# Designing a minibinder against DNA polymerase III subunit chi

The target was DNA polymerase III subunit chi from Methylococcaceae.

Target sequence: MTRVDFYLLPTSDARERLVWVCRLAEKAYRGGHRIHIHSRDGAEAQVLDDLLWSFRASSFVPHLRLGAAEPDEFTPVTLGQGDQRPEDCDVLINLAPAIPEWNGRFQRIAELVPQGDEERHMSREHFRQYKALGYQLETHDLETAPPMNG

Starting binder sequence: SEEELLEKLKLILETLEKKYNKLVKSLEEEDTEKAKRVVKMIERYYEQIKKMPLQTKVVKDILEILEIVINHPEKAEEYKEEFLELVEEVKAQ

The two are predicted to dock like this:
């Protein structure tokens, strides 16, 4: 059964949201998971592509954009947008305004919700849709800010 | 810190070693499309290493081999032993 985690971020800044995405992807990668990050568009996916290399000095998160190269066992993180479908991933990090139609293929879905009325409205729409699908939902309040030093 | 950068470099090189081997295998199997995709991934790691502050002689030698292989993938087998030796030298640091 798919589990959905909503992370309520302590920021309204788009760049800081993407840093949180990178941290979550790194944590899941280190936990042995294969992750797909689905962006609203190609510009966001490109920013994430660059950011995953550098968001933390010691980090290494093997990743690629779908269509640019083929995923393998040594590159467990994929970035995509639009109609691009991941293969063999067990975690979805959804940044798109719509829930992908293939959402049921994942063991876990993460939604990262920045501060702001529109963002919170979209989050509530997604929450209702996941609930209607019968998924287990949990909300995590991260207003204590991201701990940069652990 | 310099220790953190060295550890990141070692992790990058571990993955790159596997991609290098995959390139050689793809070319032996005459899978040209797979080889092209692996070369693109190798180029991504090459660019990341090139941006790092740790530019020792060993690192520069690794980058030189990678540049040759990126531009002339058919030479990958020829440089494989030297590439692996250089990677091991970094890992020993």
């Amino acid at each position: 059964m798919t589990r959905v985690d909503f992370y309520l971020l302590p920021t309204s800044d788009a760049r800081e949201r993407l840093v949180w995405v990178c941290r979550l992807a790194e944590k899941a990668y280190r936990g042995g998971h294969r992750i797909h990050i689905h962006s609203r568009d190609g510009a966001e996916a490109q920013v994430l592509d660059d950011l995953l290399w550098s968001f933390r000095a010691s980090s290494f998160v093997p990743h690629l954009r779908l269509g640019a190269a083929e995923p393998d066992e040594f590159t467990p993180v994929t970035l995509g947008q639009g109609d691009q479908r991941p293969e063999d991933c067990d975690v979805l990090i959804n940044l798109a305004p719509a829930i992908p139609e293939w959402n049921g293929r994942f063991q876990r879905i993460a939604e990262l919700v920045p501060q702001g009325d529109e963002e919170r409205h979209m989050s509530r729409e997604h929450f209702r849709q996941y609930k209607a699908l019968g998924y287990q939902l949990e909300t995590h309040d991260l207003e204590t800010a991201p701990p940069m030093n652990g | 810190s310099e220790e953190e950068l060295l550890e990141k470099l070692k992790l990058i090189l571990e993955t790159l070693e596997k991609k290098y081997n995959k390139l050689v295998k793809s070319l032996e199997e005459e899978d040209t499309e797979k080889a092209k995709r692996v070369v693109k991934m190798i180029e991504r790691y090459y660019e990341q290493i090139k941006k790092m502050p740790l530019q020792t002689k060993v690192v520069k030698d690794i980058l030189e081999i990678l540049e040759i292989v990126i531009n002339h993938p058919e030479k990958a087998e020829e440089y494989k032993e030297e590439f692996l030796e250089l990677v091991e030298e970094v890992k020993a640091q």

All structures and binding outcomes here come from computation, and none was measured in an experiment.

1. The first variant, R44F, was predicted to impair binding. In the starting design, R44 on the binder's second helix formed a salt bridge with target D49, hydrogen-bonded to H63 and its backbone, and rested against W53. Phenylalanine can supply neither the charge nor the hydrogen bonds, which may explain the decline. The variant could not be placed reliably on the target, so its contacts were unknown.

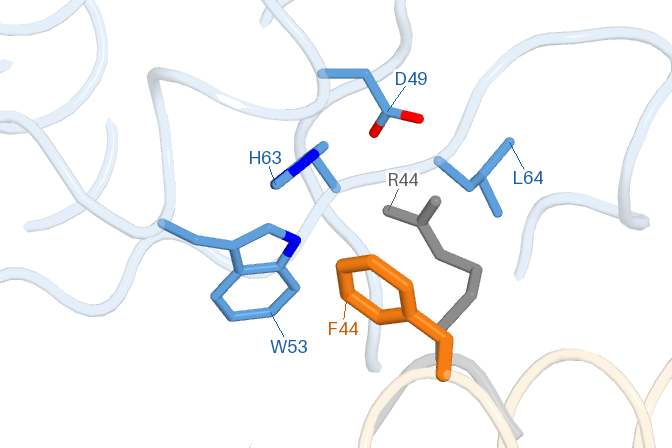
R44F, with the old side chain in gray, the new one in orange, and target residues D49, W53, H63 and L64 in blue. Only one of the repeated predictions is pictured each time, with dashes for its possible hydrogen bonds; the description keeps to bonds found in a majority of the models.

2. Q48K, one turn further along the second helix, scored about level with the parent, still the starting design. Both glutamine and lysine lay against target W53. Either can offer a stretch of methylene groups to an aromatic ring, and the added charge found no partner. Q48 stayed.

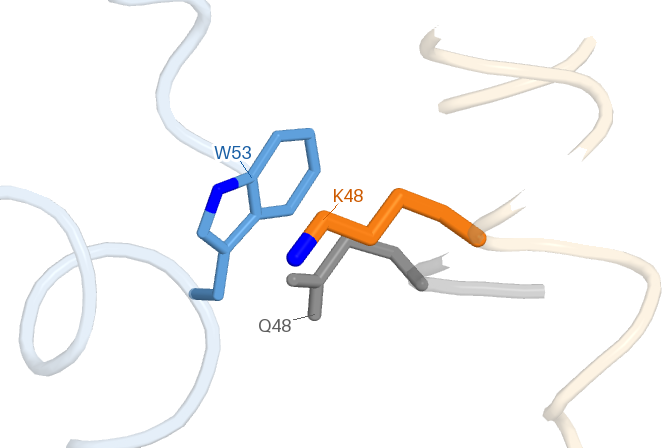
Q48K beside target W53.

3. In the first helix, K22R was expected to leave affinity essentially unchanged. Arginine preserved the lysine's salt bridge to target D72 and added close contact with D72 and F74, while binder K8 lost its hydrogen bond to the target's S59 backbone. Either positive residue seemed to serve here, and the parent kept its lysine.

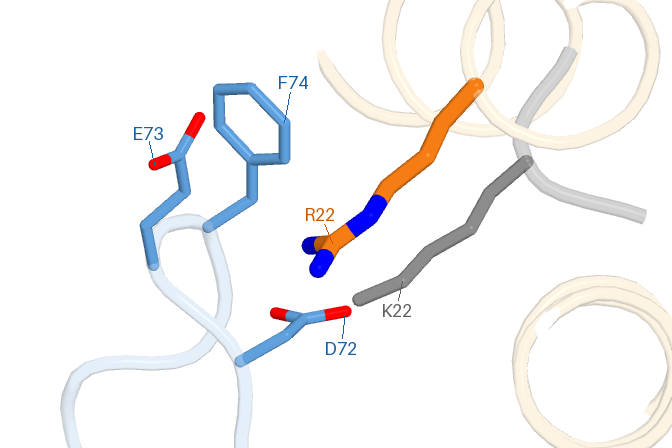
K22R with target D72, E73 and F74.

4. Shortening an acidic side chain on the second helix with E43D made no appreciable difference to predicted binding. Neither residue made lasting contact with the target, so the mutation had little to act on and was not adopted.

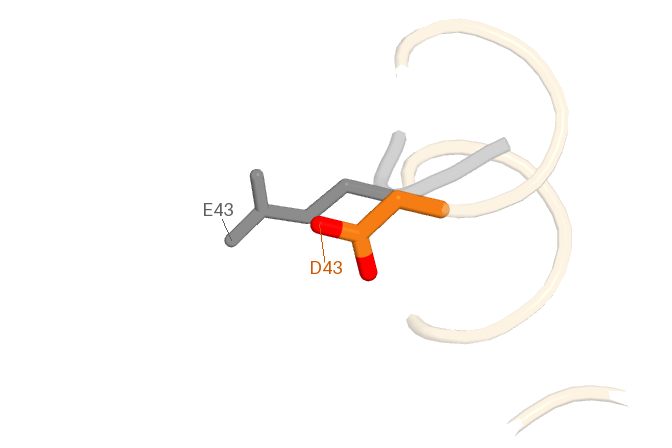
E43D, with no target residue near enough to be shown.

5. I12G was predicted to improve binding. The isoleucine on the first helix had pressed against target F60, which glycine only grazed. Elsewhere, binder K8 gained contact with F60, E4 reached target A57 and E7 reached S58, although L11 loosened its hold on F60. Glycine usually costs a helix some stability, but removing the bulky side chain may have let this one settle better against the target loop. The variant became the parent.

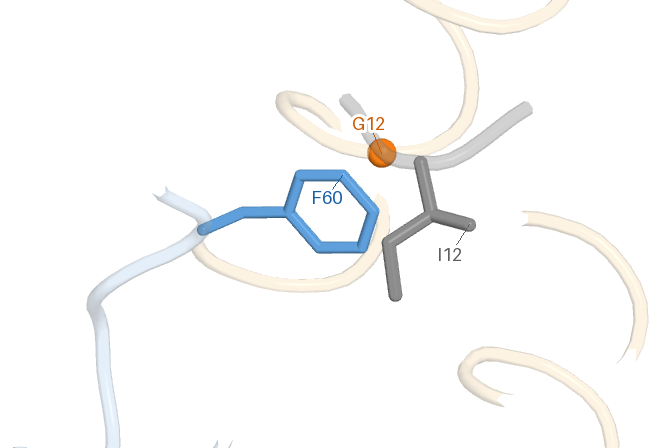
I12G next to target F60.

6. Y45A scored below this new parent. From the second helix, the tyrosine had spanned target W53, F60 and P62, whereas alanine reached only F60. Binder K22 also lost its salt bridge to D72, and K8 its packing against S59. A methyl group was probably too small to cover this hydrophobic patch, and Y45 was retained.

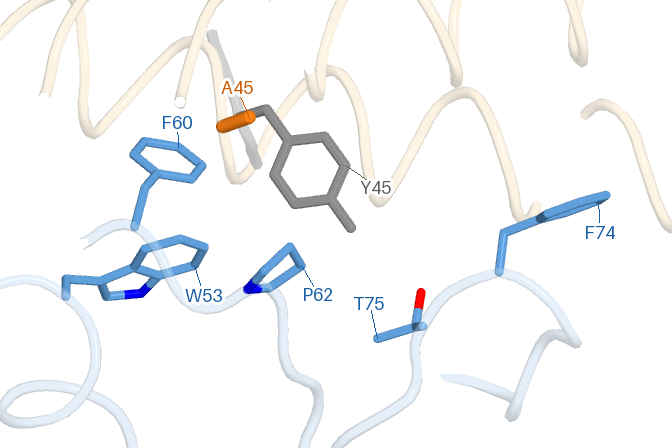
Y45A among target W53, F60, P62, F74 and T75.

7. The first-helix mutation T15V was expected to enhance affinity. In the parent, threonine touched target P62; valine touched both P62 and F60, though binder K8 gave up its packing against S59. The two side chains have nearly the same shape, with a methyl in place of a hydroxyl, so the gain plausibly came from presenting a fully nonpolar surface to two nonpolar rings. T15V was carried forward alongside I12G.

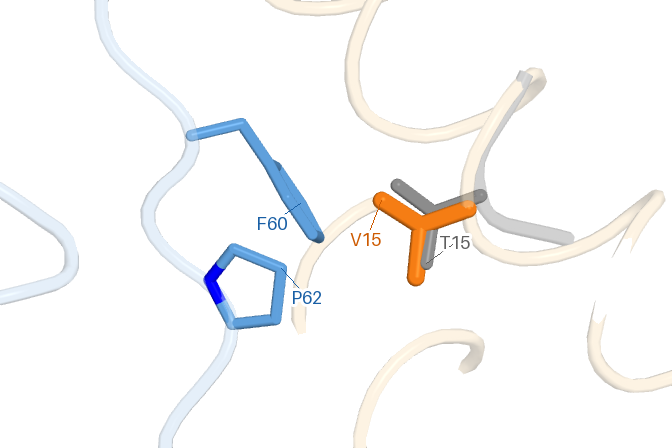
T15V with target F60 and P62.

8. With R44P, predicted binding was impaired. The arginine's salt bridge to target D49 and its hydrogen bonds to H63 disappeared, leaving proline with only a glancing contact to W53. The first helix was affected too, as V15 lost touch with target F60 and K19 with F74. Proline can distort a helix, but the shortcoming it shared with phenylalanine was the lack of arginine's polar interactions. The parent was kept.

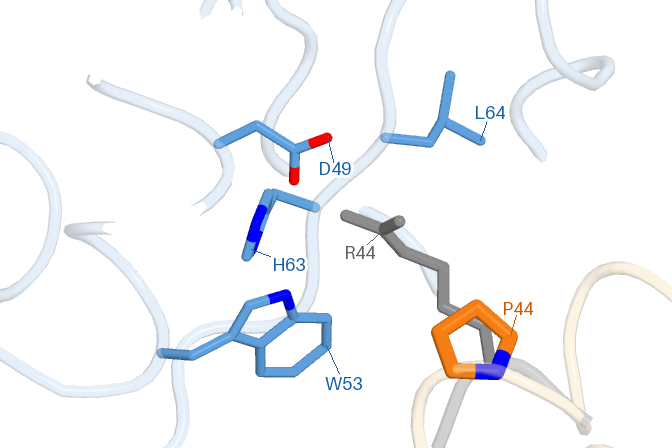
R44P with target D49, W53, H63 and L64.

9. L11V scored far below the parent. On the first helix, leucine had only brushed target S58 and F60, and valine actually made firmer contact with F60. However, binder E4 lost its contact with A57, E7 with S58, and V15 with F60. Valine branches close to the backbone and may have changed how the helix sat, though the contacts did not fully explain so large a drop. L11 remained.

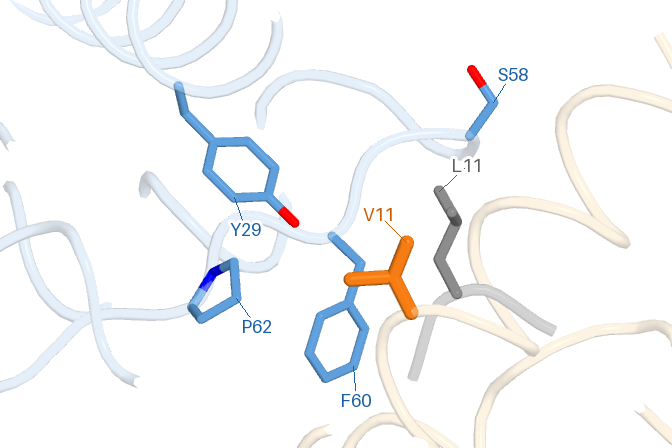
L11V near target Y29, S58, F60 and P62.

10. Near the start of the first helix, E4S was predicted to bind about as well as the parent. Serine touched target A57 and S58 just as glutamate had, suggesting that this contact needed neither a long side chain nor a negative charge. The mutation was not taken up.

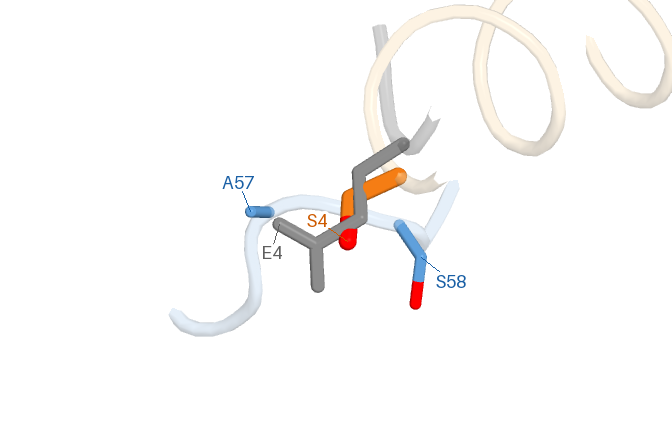
E4S alongside target A57 and S58.

11. K19Y was expected to enhance affinity greatly. This first-helix lysine had formed a salt bridge with target D72, touched F74 and hydrogen-bonded to T75. Tyrosine lay against D72 and F74 and made hydrogen bonds to D72, T75 and the T75 backbone. The second helix gained as well: M41 reached T75, and Y45 hydrogen-bonded to T75 and the H63 backbone. A rigid ring with a polar tip apparently suited this loop better than a flexible charged chain. The parent now carried I12G/T15V/K19Y.

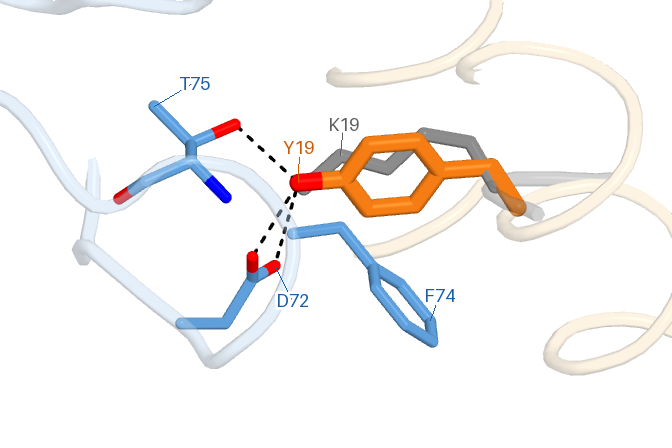
K19Y with target D72, F74 and T75.

12. K8P was predicted to impair binding severely. From the first helix, lysine had donated hydrogen bonds to the backbone of target W53 and S59 while lying along S58 and F60. Proline cannot donate such bonds and merely skimmed R30, S58 and F60. The binder shifted, pulling E4 and E7 away from target A57 and S58. New contacts, including a salt bridge from binder K22 to target E70, evidently did not compensate, and K8 stayed.

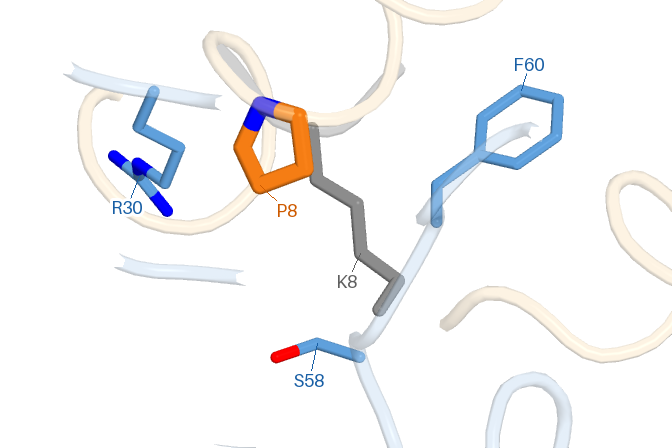
K8P with target R30, S58 and F60, the old binder superimposed on the new pose.

13. A large reduction in affinity was expected for Y45L. Leucine still met target W53 and F60, but lost the tyrosine's contact with P62 and its hydrogen bonds to T75 and the H63 backbone. Binder V15 also parted from F60, M41 from T75, and K22 from its salt-bridge partner D72. Taken with the alanine variant, this suggested that hydrophobicity alone was insufficient and that the site needed tyrosine's reach, perhaps also its hydroxyl. The mutation was discarded.

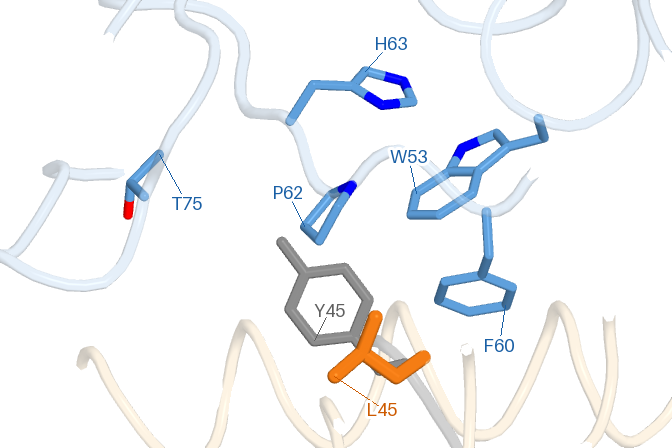
Y45L among target W53, F60, P62, H63 and T75.

14. The charge reversal K8E scored far below the parent. Glutamate lost the lysine's hydrogen bonds to the W53 and S59 backbone. In a shifted pose, it formed salt bridges with target R30 and R56 and a hydrogen bond to the F60 backbone, but also came near the like-charged target E26. As with proline, binder E4 and E7 lost their contacts. Both results pointed to lysine's backbone bonds as an anchor that new salt bridges could not replace, and the parent stood.

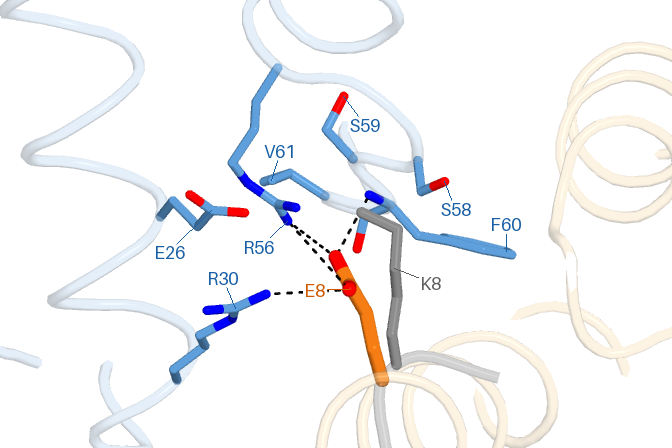
K8E with target E26, R30, R56, S58, S59, F60 and V61, the old binder superimposed on the new pose.

15. Y19R was predicted to impair binding sharply. Arginine formed a salt bridge with target D72, touched F74, and hydrogen-bonded to T75 and the F74 backbone, much like the original lysine. Yet the second-helix contacts that had arrived with tyrosine vanished: M41 with T75, and Y45's hydrogen bonds to T75 and H63. Tyrosine's value may therefore have lain partly in holding the loop where its neighbors could engage it. Y19 was kept.

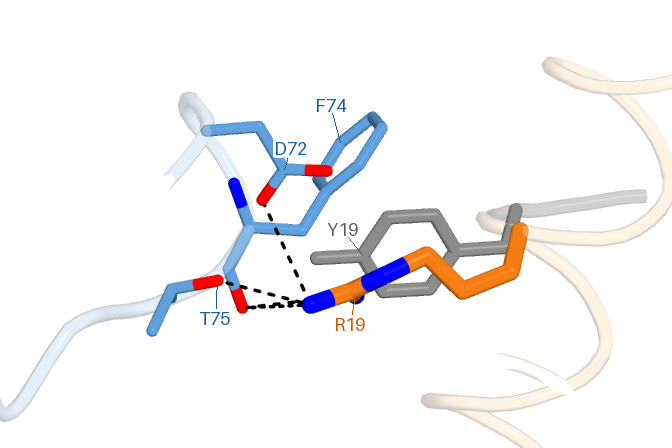
Y19R with target D72, F74 and T75.

16. Enlarging leucine with L11F was expected to reduce affinity. In this parent, L11 sat against target F60, while phenylalanine made only faint contact with R30, S58 and F60. Binder Y45 also lost its hydrogen bond to the H63 backbone. Since the smaller valine had also scored lower, the site seemed to prefer leucine's particular shape, and L11 stayed.

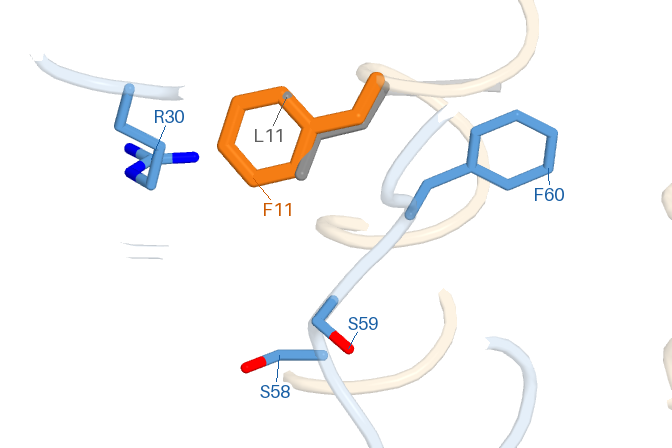
L11F near target R30, S58, S59 and F60.

17. Y19F, which removed only the hydroxyl, scored below the parent and was not adopted. The ring still lay against target D72 and F74, but its hydrogen bonds to D72 and T75 were gone. Binder R44 gained a hydrogen bond to H63, while K22 lost its salt bridge to D72 and Y45 its bond to the H63 backbone. The decline was smaller than with arginine, suggesting that ring and hydroxyl both contributed.

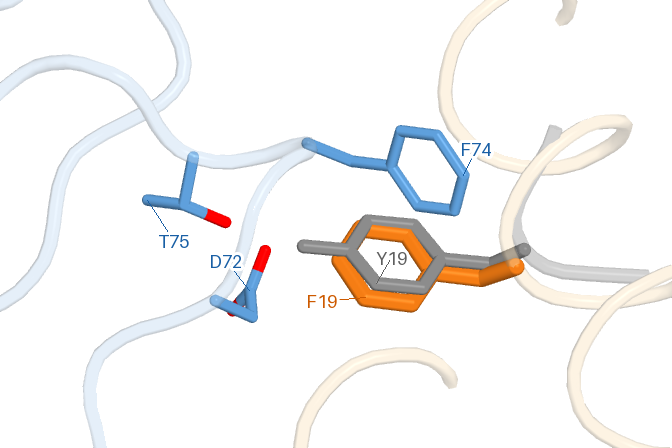
Y19F with target D72, F74 and T75.

The best design overall was I12G/T15V/K19Y. It scored far above the starting design, and its interface was modelled with confidence.

Final binder sequence: SEEELLEKLKLGLEVLEKYYNKLVKSLEEEDTEKAKRVVKMIERYYEQIKKMPLQTKVVKDILEILEIVINHPEKAEEYKEEFLELVEEVKAQ

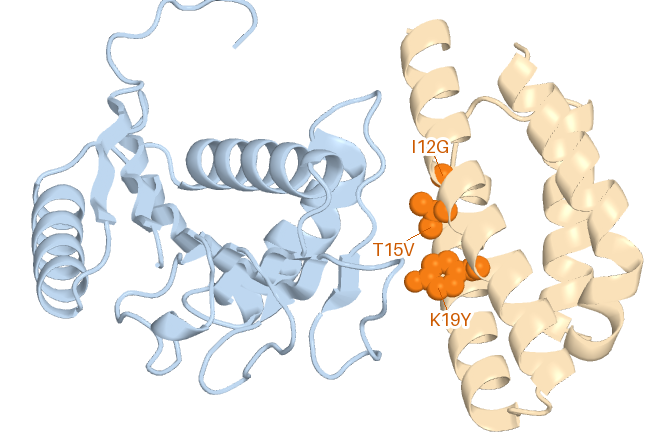
The final complex, with the target in pale blue, the binder in pale orange, and side chains that differ from the start as orange spheres.

For this target, the predictions favored two helices that combined nonpolar packing with well-placed hydrogen bonds. Around target W53, F60 and P62, the preferred binder residues were leucine at 11, valine at 15 and tyrosine at 45, with glycine rather than isoleucine at 12. The target loop bearing D72, F74 and T75 was best served by tyrosine at 19, offering both a ring and a hydroxyl. Lysine at 8 and arginine at 44 supplied long, positive hydrogen-bond donors for the target backbone, with R44 also pairing with D49. Binder positions 4, 22, 43 and 48 each tolerated the one substitution tried.

The predictions argued against proline or glutamate at 8, valine or phenylalanine at 11, nonpolar replacements at 44, and smaller side chains at 45. They also disfavored trading Y19 for a positive residue or removing its hydroxyl, and gave no reason to chase a new salt bridge at the cost of the hydrogen bonds that appeared to hold the binder in place.